# Nanobody design against UPF0102 protein TR69_WS6001001271

The target is UPF0102 protein TR69_WS6001001271 from Candidatus Dojkabacteria.

Target sequence: MGVTSRTKGNRAEHAAAGYLRSRGFEIVGRNYTIRGGEIDIIARDGEQVVFFEVKSSSGAMSAVEMVSERKRAVLIRTCRYWLQKHNASDADWRIDFVGVEMQKGRIERLVHLENAIF

Starting nanobody, numbered sequentially along the chain: QVQLVETGGGLVQPGGSLRLSCTASGFIDADQYHTWYRQAPGKQRELVAVIQVAGRYRNYTDSVRGRFTISRDNTKNMVYLQMNSLKPEDTAVYYCNVQGSTSWGQGTQVTVSS

Co-folded model of the target and the binder:
Amino acid sequence: MGVTSRTKGNRAEHAAAGYLRSRGFEIVGRNYTIRGGEIDIIARDGEQVVFFEVKSSSGAMSAVEMVSERKRAVLIRTCRYWLQKHNASDADWRIDFVGVEMQKGRIERLVHLENAIF
Amino acid sequence: QVQLVETGGGLVQPGGSLRLSCTASGFIDADQYHTWYRQAPGKQRELVAVIQVAGRYRNYTDSVRGRFTISRDNTKNMVYLQMNSLKPEDTAVYYCNVQGSTSWGQGTQVTVSS
Repeated sequence: MGVTSRTKGNRAEHAAAGYLRSRGFEIVGRNYTIRGGEIDIIARDGEQVVFFEVKSSSGAMSAVEMVSERKRAVLIRTCRYWLQKHNASDADWRIDFVGVEMQKGRIERLVHLENAIF
Repeated sequence: QVQLVETGGGLVQPGGSLRLSCTASGFIDADQYHTWYRQAPGKQRELVAVIQVAGRYRNYTDSVRGRFTISRDNTKNMVYLQMNSLKPEDTAVYYCNVQGSTSWGQGTQVTVSS
């Protein structure tokens, strides 16, 4: 493993973005960060704003992660802040989970679960 | 392409129980996840529970944790959702699926009402 965890996360996030584009999502933001929170990918699915939590993993088995109650609250607050700042407080929106297992710099597996954080 | 059929829904009083079944036909990779989603009128389809095909990992959305149990019979490609202590807010059409599939079954209606 010659790549740092930050670099691995960036590659997994980049791979997730490519996948999402191929599925018809319009990526409108990446790595949105405020004090106390961050959003990995922000996209539109038609009229709906979709926020993505992207997790990368390595090892023998990837697993779907349900974010902790604490992290969920932070993520939701961060998403609402983005909506407010972009004059989209009334927009239809959701938070999806994307799990990406990387091996040797390539996607081994990808899991996309719609509306998995609420 | 996986085909999915949900059964076991019905009308039940609050506090009651139901067991949903999902029959999946076609190839399912051991590395995939089976899911249960639900959709109430006027709301988005939302994740309820997930189980790993080849492992022991399972998880639930907070609103059903402790009341619902997802399980799988690997020999029959069947997934179940045992729903206990049902509440009116559990009223929805329930759908099973396999992660990555864009095909949905017709679902099974669960109605929790006095």

Every structure and binding outcome here comes from computation, not from experiment.

Round 1. The replacement D31V in the binder's CDR1 ranks lower than the starting design. Asp31 lies against the target's Arg109 and forms a salt bridge with it, whereas the variant has no reliable pose. Nonpolar valine is probably a poor partner for arginine's charged tip.

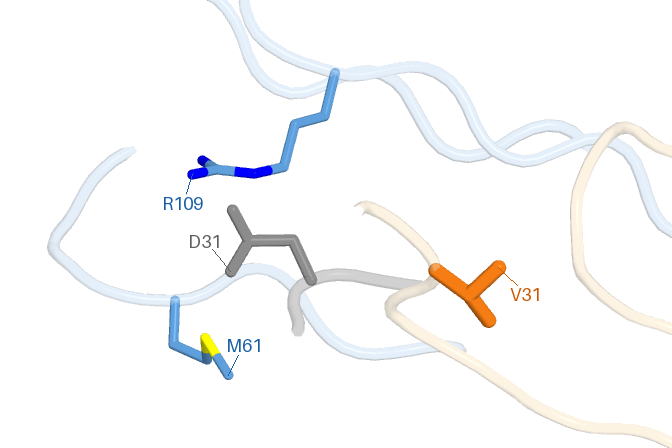
D31V on the earlier pose near target Met61 and Arg109, with the old side chain gray, the new one orange and target residues blue. Dashes in these pictures mark polar contacts in a single prediction; the discussion ignores those that don't recur across predictions.

Round 2. With D31E and the CDR2 replacement V50G, predicted affinity falls. Glutamate keeps the charge facing target Arg109 but lengthens the side chain, while glycine removes a light contact with target Val64 and Met66. No dependable pose emerges, and either change could be responsible.

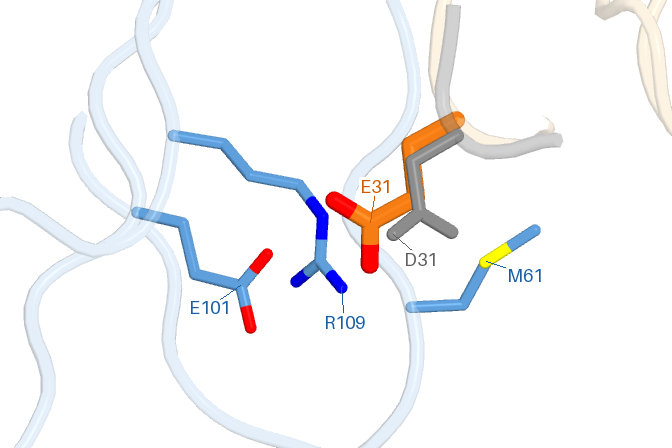
D31E on the earlier pose, with target Met61, Glu101 and Arg109.

Round 3. Y57E in CDR2 together with Q99W in CDR3 is predicted to be harmful. In the incumbent, Tyr57 packs against target Val64 and hydrogen-bonds to its backbone, and Gln99 rests on target Val111. The variant's placement is uncertain. Added charge beside a nonpolar residue or tryptophan's bulk may be the cause.

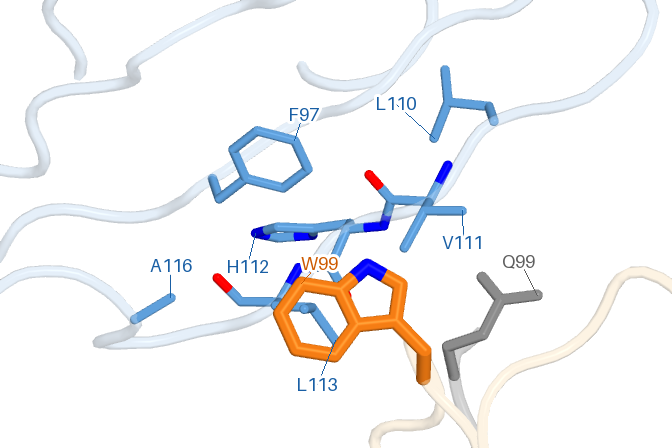
Q99W on the earlier pose, with target Leu110, Val111, His112 and Leu113.

Round 4. D31Q and the CDR2 replacement N59Y score above the incumbent, and both are kept. Gln31 gives up the salt bridge and only brushes target Arg109. Where Asn59 touched target Met66, Tyr59 lies against Val64 and Glu65. Binder Tyr33 and Tyr57 lose their Val64 contacts, but Val50 and Tyr57 gain target Met61, and Leu47 gains target Leu113. The new packing plausibly outweighs the lost salt bridge, though neither replacement is tested alone.

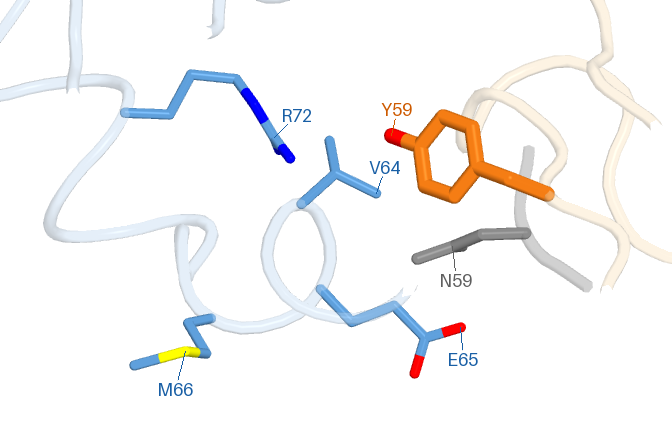
N59Y with target Val64, Glu65, Met66 and Arg72.

Round 5. V50I with Y57W, both in CDR2, ranks far lower. Binder Val50 and Tyr57 share contact with target Met61, and Tyr57 also touches Ser62 and hydrogen-bonds to Glu65. Enlarging both side chains may crowd this loop, although the variant gives no trustworthy pose to check.

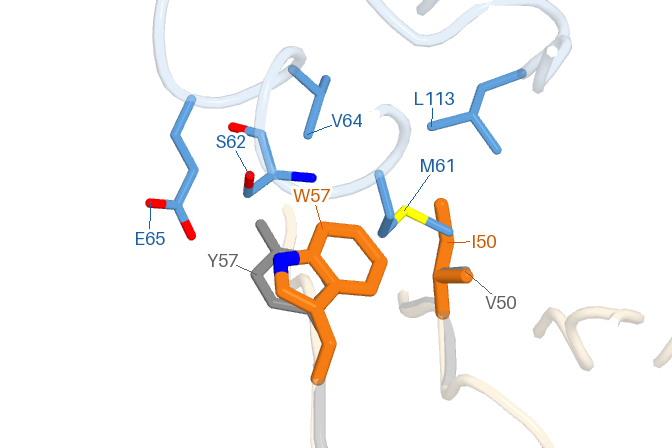
Y57W and V50I on the earlier pose, with target Met61, Ser62, Glu65 and Leu113.

Round 6. Predicted affinity falls with Q31I, Y57A, Y59N and the CDR3 replacement T102S. Ile31 and Ala57 make no lasting contact, and position 102 stays off the target. Asn59 touches target Val64 and bonds to its backbone but no longer packs against Glu65. The pose shifts: binder Leu47 trades target Leu113 for Met66, Tyr33 leaves target Met61, and Gln44 loses its bond to target Gln48. The loss cannot be assigned to one replacement.

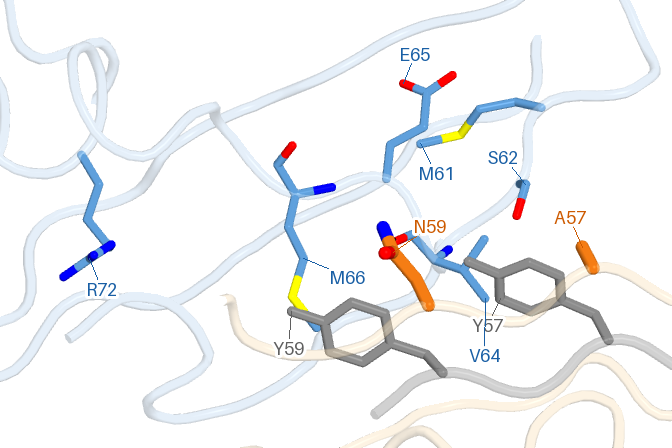
Y59N and Y57A with target Met61, Ser62, Val64 and Glu65.

Round 7. Q31Y and Y33Q in CDR1, with Y57H and R58D in CDR2, score far below the incumbent, and the pose is unresolved. Binder Gln31 and Arg58 make only glancing contacts, but Tyr33 packs against target Met61 and Val111, and Tyr57 against Met61, Ser62 and Glu65. Losing the ring at 33 could matter, as could placing Asp58 near the target's acidic Glu65.

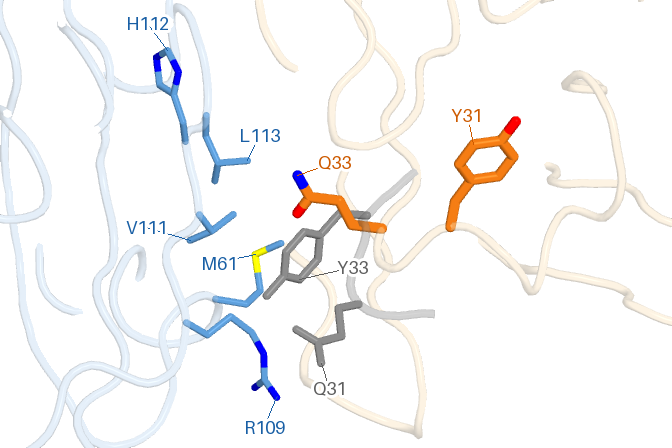
Y33Q and Q31Y on the earlier pose, with target Met61, Arg109 and Val111.

Round 8. Y59N paired with G100F in CDR3 is predicted to be very harmful. The pair removes the ring lying against target Val64 and Glu65 and adds bulk where binder Gly100 has no steady contact. Without a credible pose, lost packing and a disturbed CDR3 both remain possible explanations.

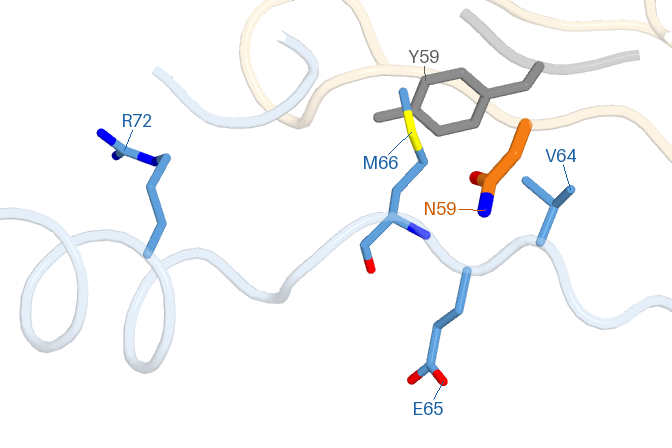
Y59N with target Val64, Glu65, Met66 and Arg72.

Round 9. With Y33F and Y57L, predicted affinity falls sharply. Phenylalanine removes the hydroxyl from the ring touching target Met61 and Val111, and leucine cannot make Tyr57's hydrogen bond to target Glu65. The variant cannot be placed reliably, and the old contacts do not readily explain so large a drop.

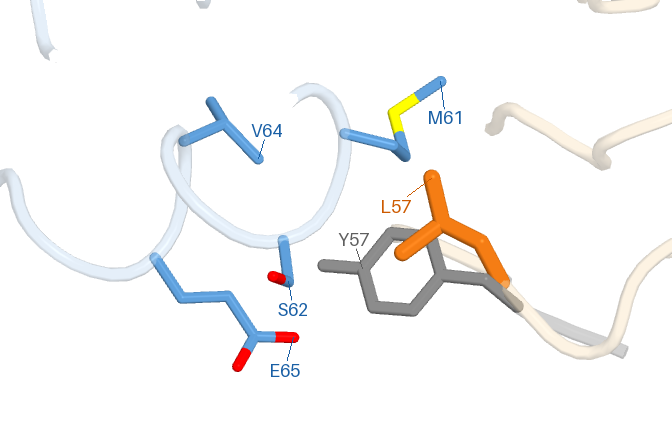
Y57L on the earlier pose, with target Met61, Ser62, Val64 and Glu65.

Round 10. Y57F with T102E is predicted to be harmless, ranking about level, and the incumbent stays. Phe57 keeps target Met61 and Ser62 but loses Glu65, suggesting that this hydrogen bond is dispensable. Binder Val50 loses its Met61 contact, and Glu102, like the threonine before it, stays clear of the target.

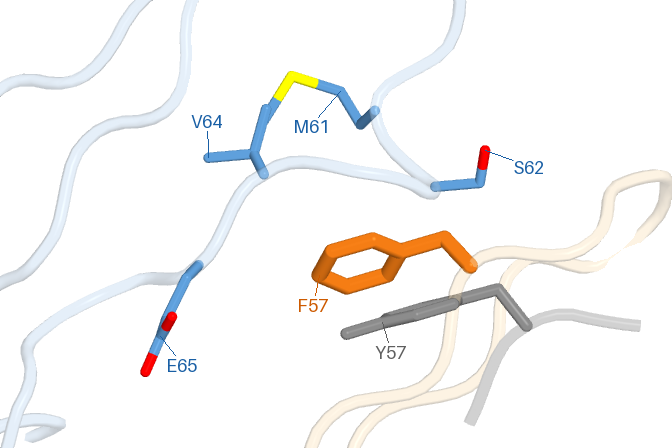
Y57F with target Met61, Ser62, Val64 and Glu65.

Round 11. V50Y plus G100A ranks lower. Tyr50 reaches target Leu113 instead of Met61, while Ala100 makes no steady contact. Binder Leu47 loses Leu113, and Tyr57 loses its packing against Met61 and Glu65, so the large ring may be displacing its neighbors.

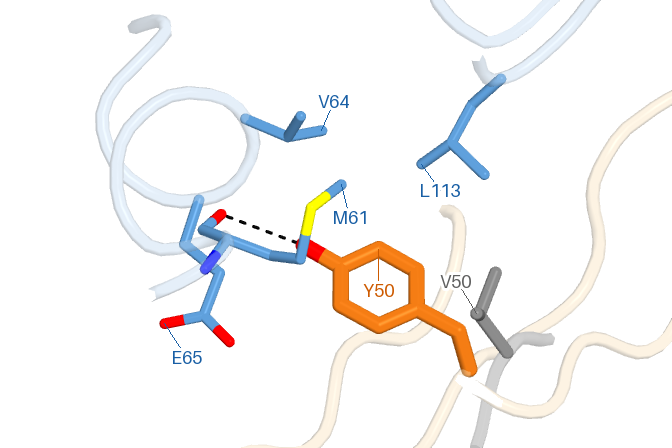
V50Y with target Met61, Val64, Glu65 and Leu113.

Round 12. Predicted affinity rises with Q31D and Q99D, which pass into the incumbent. The restored Asp31 packs against target Arg109 and hydrogen-bonds to it through its own backbone. Asp99 keeps target Val111 but loses glutamine's bond to the His112 backbone. Binder Tyr33 and Val50 also leave Met61, and Leu47 leaves Leu113. Closer engagement of Arg109 may help, but the contacts explain the gain only partly.

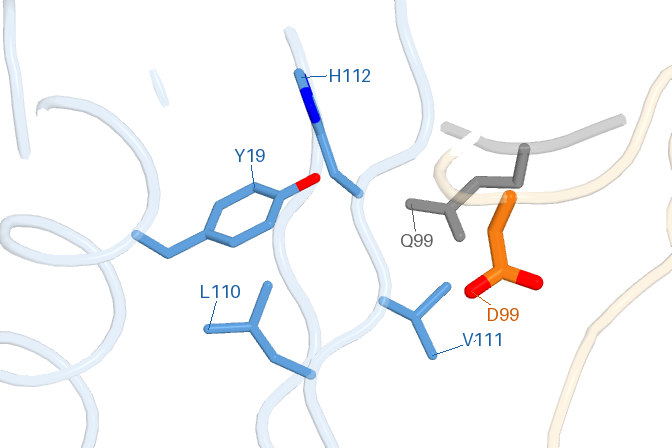
Q99D with target Tyr19, Leu110, Val111 and His112.

Round 13. H34M in CDR1, with Y57A, R58T and D99A, scores above the incumbent, and all are carried forward. Position 34 stays off the target. Ala57 touches target Met61 in place of Ser62 and Glu65, Thr58 grazes Glu65, and Ala99, where aspartate packed against Val111, lightly meets Val111, His112 and Leu113. Binder Asp31 swaps its backbone bond for a salt bridge to Arg109, while Leu47 and Val50 gain Leu113. Smaller side chains may let the surfaces settle together, though no single replacement can be credited.

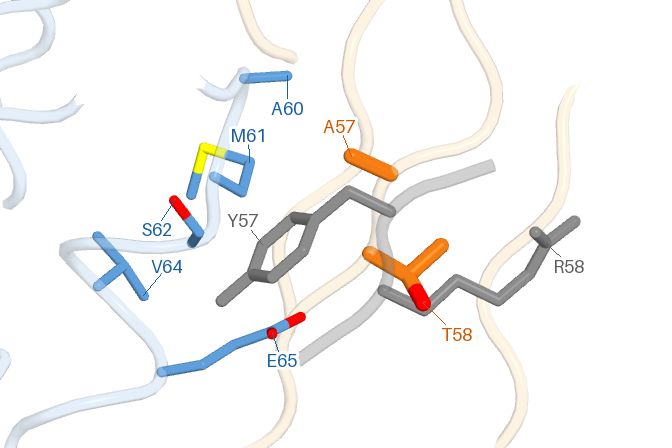
Y57A and R58T with target Met61, Ser62, Val64 and Glu65.

Round 14. V50S, Y59N, G100A and the CDR3 replacement S101A together rank far lower, with no convincing pose. In the incumbent, Val50 packs against target Leu113 and Tyr59 against Val64 and Glu65. The Gly100 backbone now bonds to target Arg23 and the His112 backbone, while Ser101 has no steady partner. Small polar residues at 50 and 59 plausibly give up too much packing.

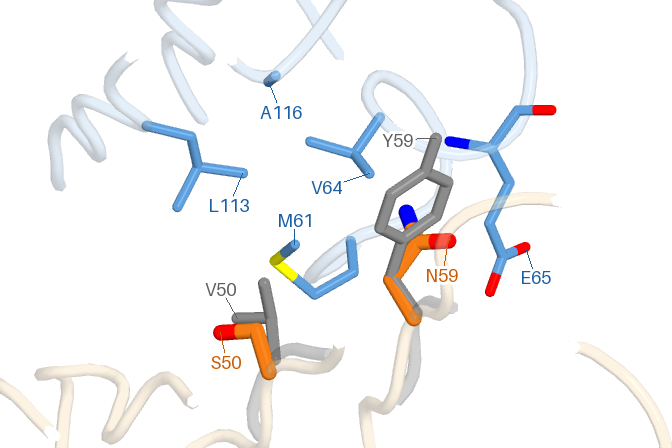
Y59N and V50S on the earlier pose, with target Val64, Glu65 and Leu113.

Round 15. Y33W with G100P is predicted to be helpful and joins the incumbent. Trp33 keeps target Val111 but loses Met61. Pro100 exchanges glycine's backbone bonds for packing against target Tyr19 and His112, and binder Ser101 gains a hydrogen bond to target Glu114. Proline may stiffen CDR3 while offering a nonpolar face to those rings, but its effect is not separated from tryptophan's.

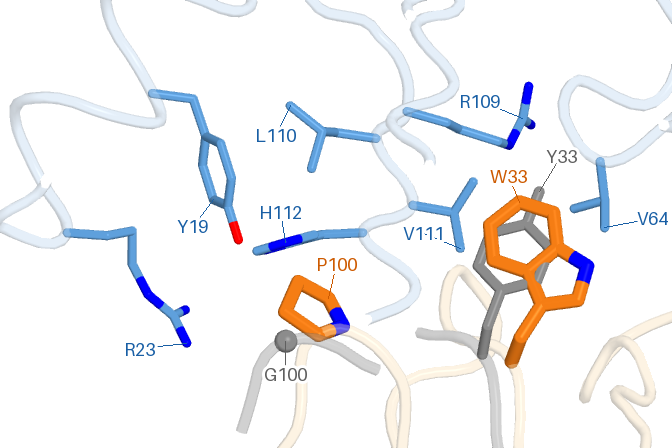
Y33W and G100P with target Tyr19, Arg23, Val111 and His112.

Round 16. D31N with Y59F leaves predicted affinity about unchanged and is not adopted. Asn31 still lies against target Arg109, with a hydrogen bond replacing the salt bridge. Phe59 covers target Val64 and Met66 just as Tyr59 does by this stage. Neither the charge at 31 nor the hydroxyl at 59 appears essential.

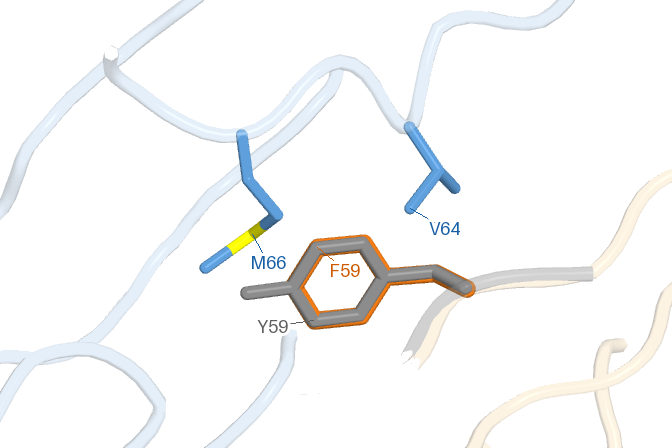
Y59F with target Val64 and Met66.

Round 17. V53T in CDR2 ranks higher and is kept. Neither valine nor the similarly sized, more polar threonine makes steady contact with the target. Binder Trp33 gains packing against target Ser62, Ala63 and Leu113, while Tyr59 loses Val64. The benefit is probably indirect, perhaps arising from a change in loop shape.

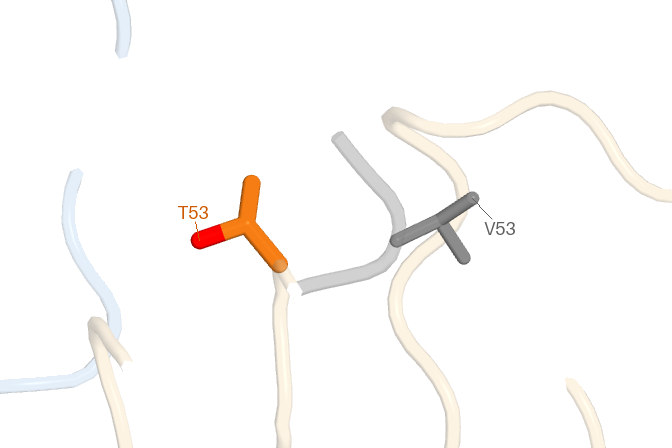
V53T with the old binder laid onto the new pose and no target residue close enough to draw.

The round 17 design is the best overall, ranking far higher than the start with a confidently predicted interface. It carries Y33W, H34M, V53T, Y57A, R58T, N59Y, Q99A and G100P.

Final nanobody: QVQLVETGGGLVQPGGSLRLSCTASGFIDADQWMTWYRQAPGKQRELVAVIQTAGRATYYTDSVRGRFTISRDNTKNMVYLQMNSLKPEDTAVYYCNVAPSTSWGQGTQVTVSS

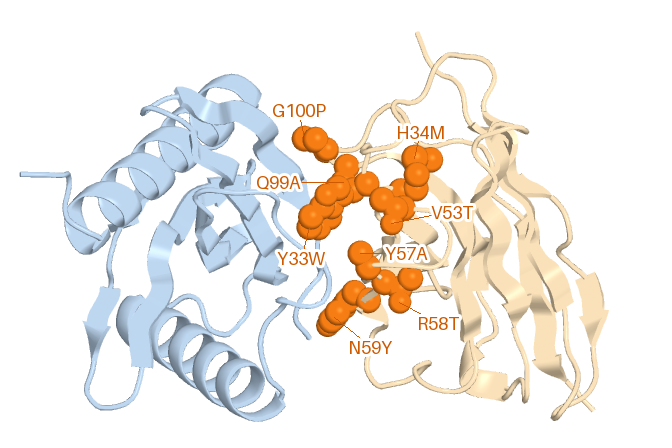
The final complex, with the target pale blue, the binder pale orange and side chains that differ from the start as orange spheres.

The predictions favor nonpolar packing across the target's Met61 to Met66 loop and its Leu110 to Leu113 strand. On the binder, that means tryptophan at 33 spanning both, compact valine at 50 against Ala63 and Leu113, an aromatic ring at 59 against Ala63 and Met66, and proline at 100 against Tyr19 and the strand. Polar residues complete the fit: aspartate or asparagine at 31 for target Arg109, Gln52 for the loop's backbone and Ser101 for target Glu114. Alanine suffices at 57 and 99 in the later designs, and threonine is preferred to valine at 53.

The binder's framework, never varied, also carries much of the modelled interface. Tyr37, Arg45 and Leu47 engage target Glu114 to Ala116, and Gln44 bonds to target Gln48 and Trp93. Glu46 and Thr61 pack against target Phe118, while Asp62 pairs with target Arg72 despite the nearby Glu69.

The predictions disfavor valine at binder position 31. Replacing Val50, returning 59 to asparagine and putting tryptophan at 57 or 99 also appear only in lower-ranking designs, but always alongside other changes, so those cautions are less certain.